User: The target is a DUF6922 domain-containing protein from Allomuricauda.

Target sequence: MKKSHNIASSKAKNLKGYFPGPVFWDVDPSVLDVEKDKIFIIERVLSRNMGDPKYFELLERLYPISDIVRCAKRSEQIRGNSSIRAVAERYGIRPDHMKNYNPSFG

Starting antibody Fv: VH: EVQLQQSGAELVKPGASVKLSCKASGYNFTDLYIYWVKQRPGQGPEWIGEIDLDDDTIKFNEKFKSKATLTVDKSSSTAYIQLSSLTSEDSAVYYCSSVPIDPNSLRGFQYWGQGTTLTVSS VL: DVVMTQTPKFLLVSAGDRVTITCKASQSVYRALAWYQQKPGQSPKLLIYYASNRYTGVPDRFTGSGYGTDFTFTISAVQAEDLAVYFCQQAYTAPLTFGGGTKLEIK

Here is the predicted structure of the unmutated complex.
């Protein structure tokens, strides 16, 4: 490897049991690669956070905040105004900068 | 530090169109939001709309959707607003403003151009 | 649209006086409220963001507070250079909307 591998982020992170709830119910979390599957992991965690700060804390151990925010704004998979508001409040962004925010529901 | 330089004052006739410019410097252009604001004397400012320079998403105040067109030229780091079918109600100072996208969109409008005075007169 | 109702419209005060300006939003904007100063012939300048955070280089005599729908901006001891129009702006949801402004004059 021309640089040190991201020692803590890629090889030490088996995501089975890493988050407090069933974030990856439709895939085996042990086969997810923290670097290759970054967008999928961020989108899924942010969609299922339920306003729980532990999801944000654990996600921020895996990725820089700038990557999380960019993914949150670009994603068409993060849905539900309560999840969107929790993400927006955590990172100081407008909720209507996220694709699926519906201002009619408040 | 973002710096915004706006085009000079415009005097135009009713029914015409005008294109106003806002050149940004001192920051990576594609990491900015660009906002446009209309301000008439004795009235509060009005947000016209915005463009996200990372993904090119545009949002408008519904009041201005048929009046204003927002465009950019990324090679010259310049944003434009075109105002069409001008009337005397369009006479105002037009500001561009900017904020870095990450993580600061709730920080309000940090950087402002000097404003462009538009006068619509027959 | 979130309507921002700003009061008062005009203040005439003496140097050293305490100034208080309020903004009321027609629906919650949580903490996403900013305050601006616009001196005659100048562009607006950001003073306060997130309801209470001073922007870089803003003197500590300028303070903001509030949450939800009710917001207050205070100048603790007005100075002559504070002559300006002040306005609030909700930064929560498009269309982003401003208060009508408060013209501050100092005698």
């Amino acid at each position: 490897m021309k640089k040190s591998h991201n020692i803590a982020s890629s090889k030490a992170k088996n995501l089975k049991g890493y988050f407090p709830g069933p974030v990856f119910w439709d895939v085996d979390p042990s086969v997810l690669d923290v670097e290759k599957d970054k967008i999928f992991i961020i989108e899924r965690v942010l969609s299922r956070n339920m306003g729980d700060p532990k999801y944000f804390e654990l996600l921020e151990r895996l990725y820089p905040i700038s990557d999380i925010v960019r993914c949150a704004k670009r994603s068409e998979q993060i849905r539900g105004n309560s999840s969107i508001r929790a993400v927006a409040e955590r990172y100081g962004i407008r909720p209507d900068h996220m694709k699926n925010y519906n201002p009619s529901f408040g | 530090e973002v710096q915004l330089q706006q085009s000079g004052a415009e005097l135009v006739k009713p029914g015409a169109s005008v294109k106003l410019s806002c050149k940004a410097s001192g920051y990576n252009f594609t990491d900015l939001y660009i906002y446009w604001v209309k301000q008439r004397p004795g009235q509060g400012p009005e947000w016209i709309g915005e463009i996200d320079l990372d993904d090119d998403t545009i949002k408008f105040n519904e009041k201005f959707k048929s009046k204003a067109t927002l465009t950019v030229d990324k090679s010259s780091s310049t944003a434009y607003i075109q105002l069409s079918s001008l009337t005397s109600e369009d006479s105002a100072v037009y500001y561009c403003s900017s904020v870095p996208i990450d993580p600061n969109s709730l920080r309000g409008f940090q950087y402002w151009g000097q404003g462009t005075t538009l006068t619509v007169s027959s | 649209d979130v309507v921002m109702t700003q009061t008062p419209k005009f203040l005439l005060v003496s140097a050293g006086d305490r100034v208080t300006i309020t903004c009321k939003a027609s629906q919650s904007v949580y903490r996403a409220l900013a305050w601006y100063q616009q001196k005659p012939g100048q562009s607006p300048k950001l003073l306060i963001y997130y309801a209470s955070n001073r922007y870089t280089g803003v003197p500590d005599r300028f303070t903001g507070s509030g949450y939800g729908t009710d917001f207050t901006f205070t100048i603790s001891a007005v100075q002559a250079e504070d002559l300006a129009v002040y306005f609030c702006q909700q930064a929560y949801t498009a269309p982003l909307t401003f208060g009508g402004g408060t013209k501050l004059e100092i005698k």

Reply: All structures and binding outcomes here come from computer predictions, not laboratory measurements.

User: Numbering each chain sequentially, what does the first step, heavy-chain Leu106Gln, do?

Reply: It is predicted to boost binding, and becomes the template, the design on which further swaps are made. Leu106, in CDR-H3, lies against target Gly92, Ile93 and Arg94, with a backbone hydrogen bond to Gly92. Glutamine keeps all this and adds a hydrogen bond to Ile93's backbone, which plausibly explains the gain.

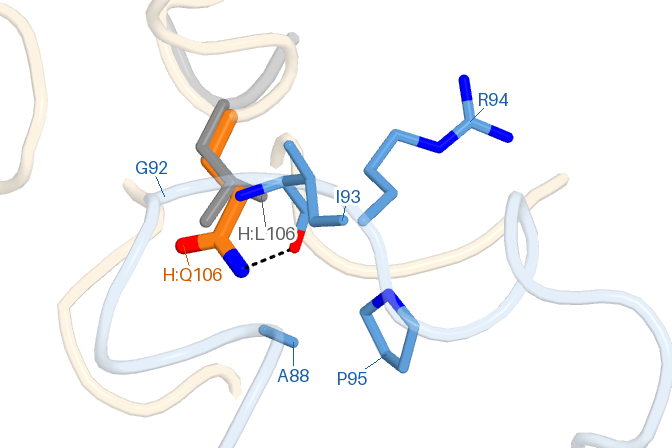
Heavy-chain Leu106Gln near target Gly92, Ile93 and Arg94, with the old side chain gray, the new one orange and target residues blue. Dashes in these pictures mark polar contacts in a single prediction; some don't hold up in repeat predictions, and the text doesn't count them.

User: What about heavy-chain Asp55Phe?

Reply: Predicted affinity decreases sharply, and no reliable pose emerges. Asp55, in CDR-H2, forms a salt bridge with target Lys99. Phenylalanine is bulky and uncharged, probably a poor match for this basic surface.

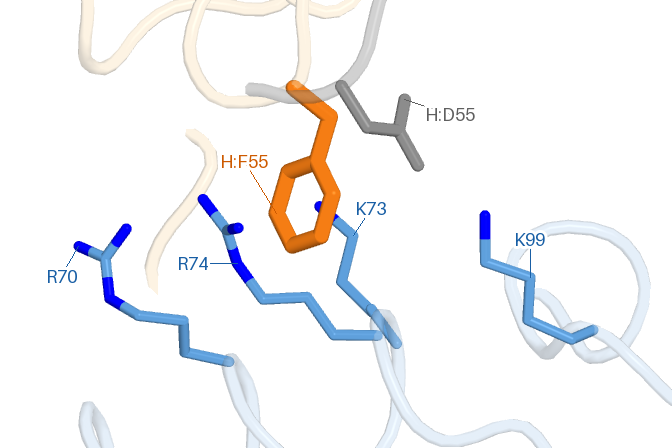
Heavy-chain Asp55Phe with target Arg70, Lys73, Arg74 and Lys99.

User: And heavy-chain Glu50Tyr, in the same loop?

Reply: This is predicted to diminish binding greatly, leaving the placement uncertain. Glu50 pairs with the charge of target Arg94 and hydrogen-bonds to His97. Tyrosine can hydrogen-bond but cannot supply that salt bridge, and its ring may not fit.

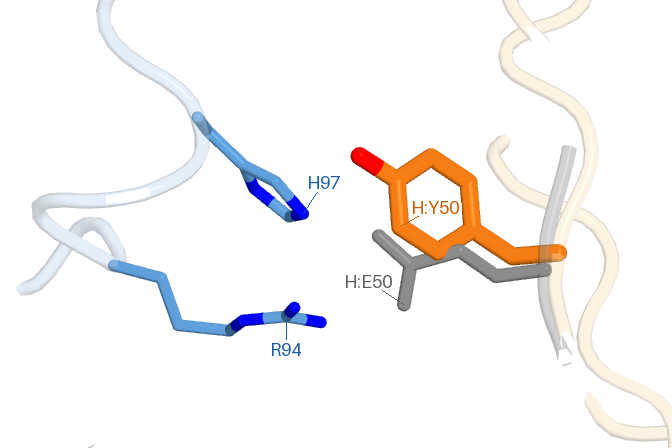
Heavy-chain Glu50Tyr, overlaid on the template's pose, with target Arg94 and His97.

User: How does heavy-chain Tyr35Trp fare?

Reply: Predicted affinity decreases steeply. Tyr35, in CDR-H1, only grazes target Arg94, and tryptophan finds no lasting contact. The pose shifts, and heavy-chain Ser105 loses its hydrogen bonds to the backbone of target Gly92 and Arg94. The larger ring may disturb its neighbours.

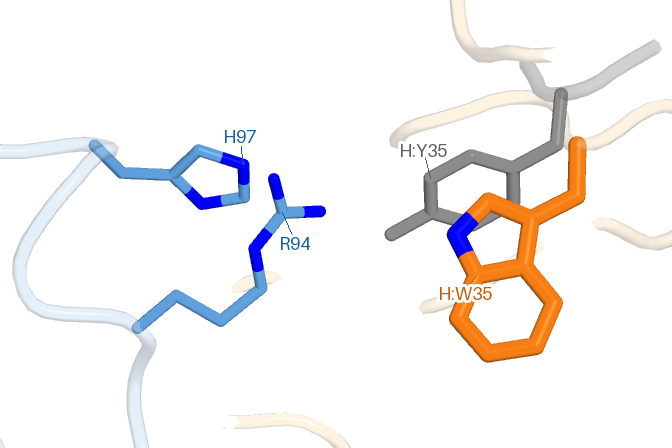
Heavy-chain Tyr35Trp with target Arg94 and His97.

User: What if heavy-chain Tyr33Thr and Asp54His come with light-chain Tyr92Trp?

Reply: Together they are predicted to diminish binding. Tyr33 rests on target Lys73 and His97 and hydrogen-bonds to the latter, whereas threonine merely brushes Lys73. His54 touches target Arg74 but lacks aspartate's salt bridges to Arg70 and Arg74. Trp92 extends its packing from target Pro95 to Arg85 and Ala88 in a shifted pose. The losses seem to outweigh that gain, though the swaps cannot be judged separately.

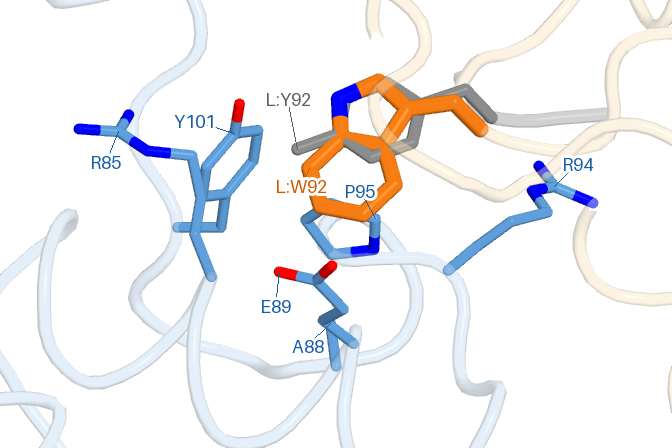
Light-chain Tyr92Trp with target Arg85, Ala88 and Pro95.

User: Next, heavy-chain Glu50Asp and Ser105Met with light-chain Thr93Arg?

Reply: Predicted affinity decreases drastically, with no trustworthy pose. Aspartate has less reach than Glu50 toward target Arg94. Methionine lacks the hydroxyl of Ser105, which hydrogen-bonds to target His97 and Arg94's backbone. Arginine is far longer than Thr93, a hydrogen-bond partner of target Asp96. Any of these could be responsible.

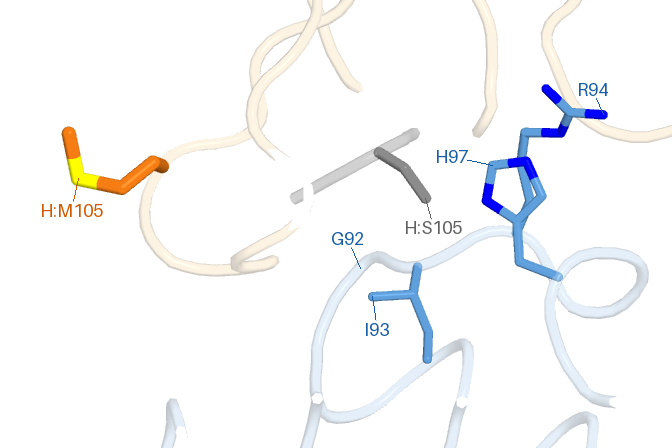
Heavy-chain Ser105Met, overlaid on the template's pose, with target Gly92, Arg94 and His97.

User: What does heavy-chain Asp54Gln do alone?

Reply: It is predicted to diminish binding. Aspartate's salt bridges to target Arg70 and Arg74 give way to a faint touch on Arg74. Heavy-chain Asp31 and Asp52 also lose their bridges, to target Arg70 and Lys73, suggesting that these acids hold the basic helix cooperatively.

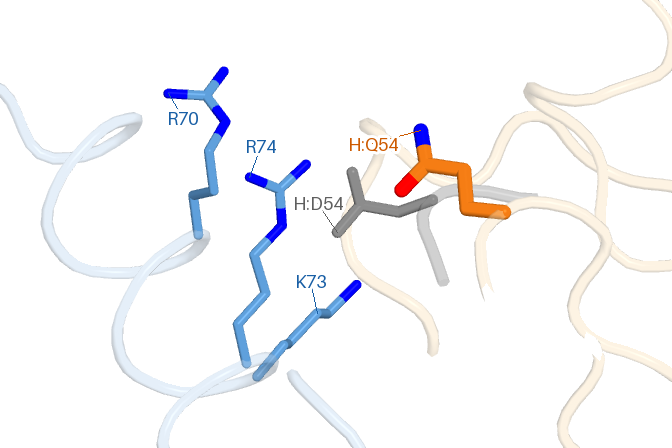
Heavy-chain Asp54Gln with target Arg70, Lys73 and Arg74.

User: And heavy-chain Asp31Tyr?

Reply: Predicted affinity decreases. In the template this CDR-H1 aspartate pairs with target Arg70, while tyrosine hardly reaches it. The ring apparently offers too little to replace the charge attraction.

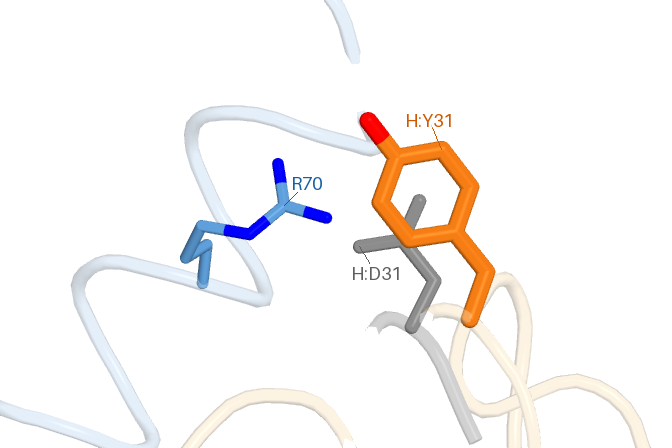
Heavy-chain Asp31Tyr with target Arg70.

User: What happens with light-chain Tyr30His?

Reply: The swap is predicted to diminish binding severely, and the complex cannot be placed with confidence. Tyr30, in CDR-L1, only skims target Arg85 in the template, so its contacts do not explain so large an effect.

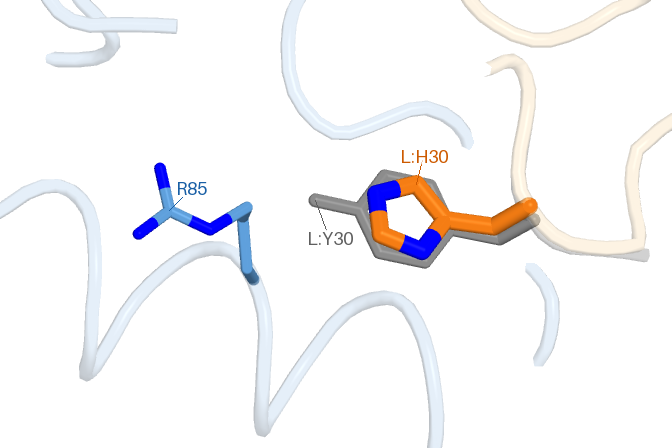
Light-chain Tyr30His, overlaid on the template's pose, with target Arg85.

User: How about heavy-chain Asp31Gly?

Reply: Predicted affinity decreases. Glycine gives up the salt bridge to target Arg70 and makes no stable contact. The antibody shifts, also separating heavy-chain Asp55 from target Lys99. With both a large and a tiny replacement falling short, the missing charge is the likely cause.

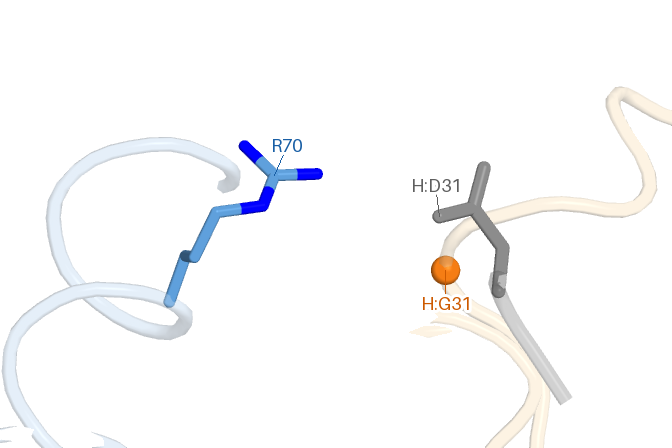
Heavy-chain Asp31Gly with target Arg70.

User: And heavy-chain Asp54Ser?

Reply: This is predicted to diminish binding. Serine holds neither target Arg70 nor Arg74, and the same neighbouring salt bridges disappear as with glutamine. Polarity alone seems insufficient here, so the template keeps its aspartate.

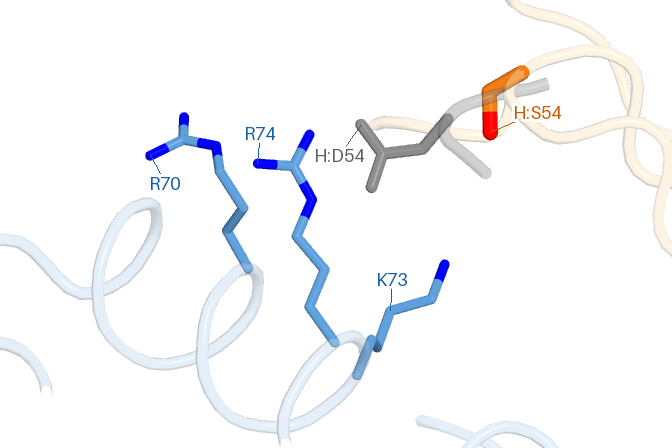
Heavy-chain Asp54Ser with target Arg70, Lys73 and Arg74.

User: What does heavy-chain Asn104Pro do?

Reply: Predicted affinity increases, and the swap joins Gln106 in the template. Asparagine lies against target Gly92, and proline covers Tyr91 as well. Heavy-chain Asp54 and Asp55 also gain salt bridges to target Lys73, although light-chain Thr93 lets go of target Asp96. Proline's ring restricts the backbone and may steady CDR-H3 in a useful shape.

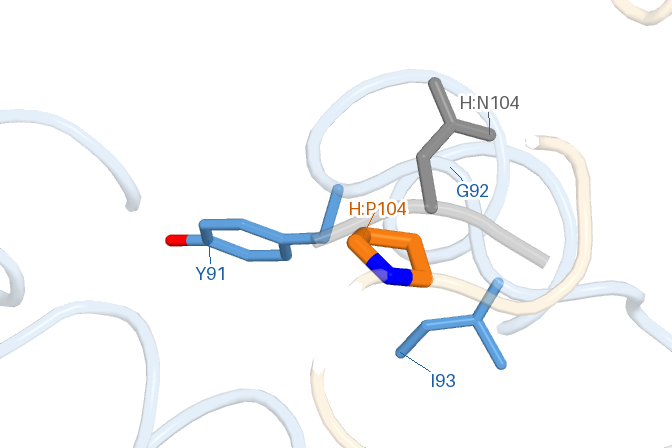
Heavy-chain Asn104Pro with target Tyr91, Gly92 and Ile93.

User: What about heavy-chain Tyr35Glu, Glu50Val and Asp55Glu together?

Reply: They are predicted to diminish binding greatly, and no dependable pose results. Valine removes Glu50's means of holding target Arg94 and His97, and an acid at position 35, where tyrosine just brushes both, evidently does not rescue the combination. Glu55 keeps the charge that attracts target Lys73 and Lys99 but changes its reach. The individual effects are unresolved.

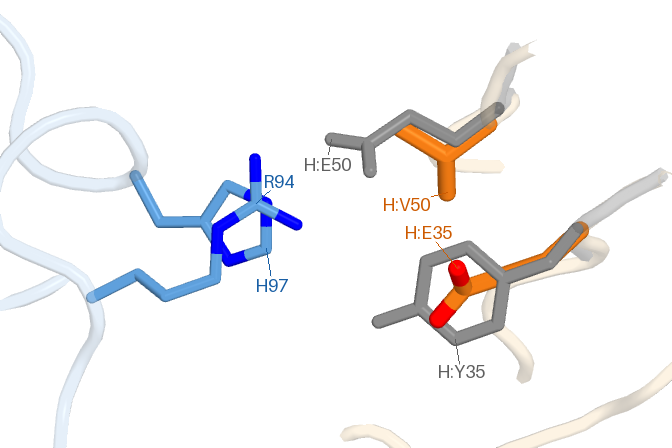
Heavy-chain Glu50Val and Tyr35Glu, overlaid on the template's pose, with target Arg94 and His97.

User: And heavy-chain Glu50Asp and Asp52Thr with light-chain Tyr30Pro?

Reply: Predicted affinity decreases sharply, and the pose is doubtful. The set shortens the acid facing target Arg94, removes an acid paired with target Lys73, and puts proline where tyrosine grazes target Arg85 and Glu89. Glu50Asp never appears alone, so its share of the blame is unknown.

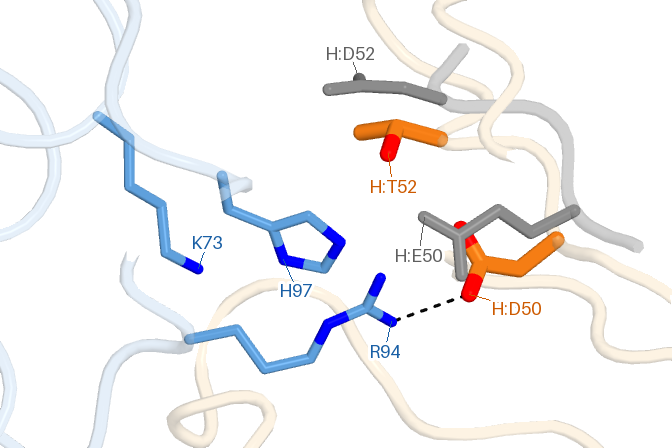
Heavy-chain Glu50Asp and Asp52Thr with target Lys73, Arg94 and His97.

User: How does heavy-chain Ile101Glu fare?

Reply: It is predicted to diminish binding. This CDR-H3 isoleucine nestles against target Arg70 and Lys73, while glutamate scarcely meets Lys73, and heavy-chain Asp31 and Asp52 lose their salt bridges. Arginine and lysine have long hydrocarbon stems, so this spot probably needs nonpolar packing more than another charge.

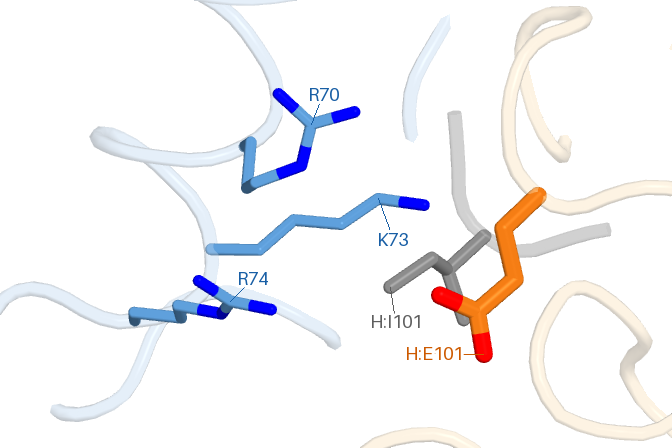
Heavy-chain Ile101Glu with target Arg70, Lys73 and Arg74.

User: What about heavy-chain Gln106His with light-chain Ala91Gln and Ala94Asp?

Reply: A steep decrease in affinity is predicted, without a credible pose. Gln106 hydrogen-bonds to the backbone of target Ala88, Gly92 and Ile93, which histidine may not reproduce. Gln91 adds bulk beside target Arg94. Ala94's backbone bonds to target Asp96, so an aspartate there risks repulsion. No single cause can be picked out.

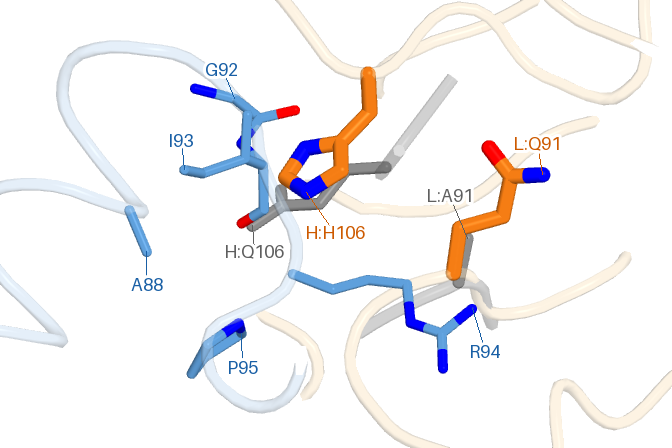
Heavy-chain Gln106His and light-chain Ala91Gln with target Ala88, Gly92, Ile93 and Arg94.

User: And heavy-chain Ile101Leu, Pro104Ala and Ser105Arg?

Reply: These are predicted to diminish binding greatly. In a shifted pose, Leu101 loses target Arg70 and only brushes Lys73. Ala104 gives up the packing on target Tyr91 and Gly92, and Arg105 retains none of serine's hydrogen bonds to target Gly92, Arg94 and His97. Together the swaps seem to unseat CDR-H3.

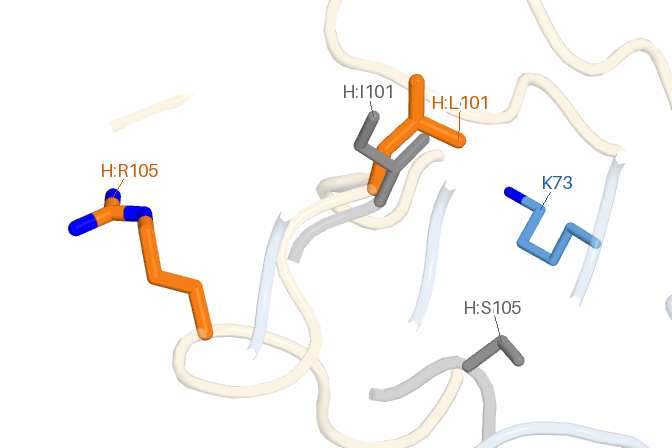
Heavy-chain Ser105Arg and Ile101Leu with target Lys73, the template overlaid on the new pose.

User: What does heavy-chain Gln106Gly do with light-chain Tyr92Leu and Leu96Val?

Reply: Predicted affinity increases, making this the template. Glycine gives up glutamine's hydrogen bonds and only grazes target Ile65, Arg90 and Tyr91. Leu92 and Val96, in CDR-L3, keep their predecessors' packing on target Pro95 and Arg94 respectively. The pose shifts, and heavy-chain Lys59 gains a salt bridge to target Asp96, despite nearing the like charge of Arg94. Smaller side chains may let the antibody settle differently, but none earns individual credit.

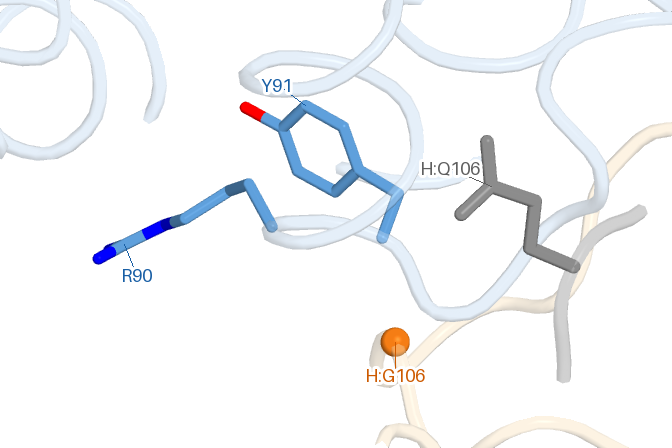
Heavy-chain Gln106Gly with target Arg90 and Tyr91, the previous template overlaid on the new pose.

User: Which design is best overall?

Reply: This last one, with a confidently modelled interface and predicted affinity far above the start. It carries heavy-chain Asn104Pro and Leu106Gly, plus light-chain Tyr92Leu and Leu96Val.

Final sequence: VH: EVQLQQSGAELVKPGASVKLSCKASGYNFTDLYIYWVKQRPGQGPEWIGEIDLDDDTIKFNEKFKSKATLTVDKSSSTAYIQLSSLTSEDSAVYYCSSVPIDPPSGRGFQYWGQGTTLTVSS VL: DVVMTQTPKFLLVSAGDRVTITCKASQSVYRALAWYQQKPGQSPKLLIYYASNRYTGVPDRFTGSGYGTDFTFTISAVQAEDLAVYFCQQALTAPVTFGGGTKLEIK

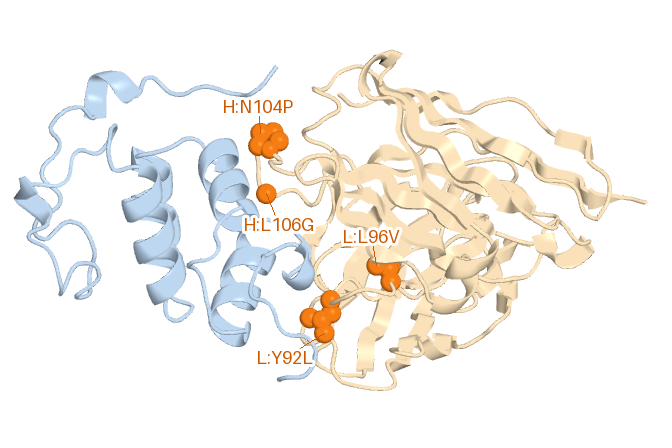
The final complex, with the target pale blue, the antibody pale orange and side chains that differ from the start as orange spheres.

User: What does this target want from a binder?

Reply: The predictions favor acids facing its basic residues: heavy-chain Glu50 at target Arg94 and His97, and heavy-chain Asp52, Asp54, Asp55 and Asp102 across target Arg70, Lys73, Arg74 and Lys99. Heavy-chain Asp31 is also favored in the earlier pose. Target Lys73 takes packing too, from heavy-chain Tyr33 and Ile101.

The target's acids pair with positive partners, Asp96 with heavy-chain Lys59 and Glu89 with light-chain Arg31, while light-chain Thr93 and the Ala94 backbone hydrogen-bond to Asp96. In the final pose, light-chain Tyr50 covers target Ala88, Glu89, Gly92 and Ile93, and modest nonpolar side chains at light-chain 92 and 96 suffice against target Pro95 and Arg94. Proline is favored at heavy-chain 104, and glycine at 106 is favored in combination with those smaller residues.

The predictions argue against neutralizing the heavy-chain acids, putting an acid at heavy-chain 101, or replacing heavy-chain Tyr35 or light-chain Tyr30 just because their contacts look slight.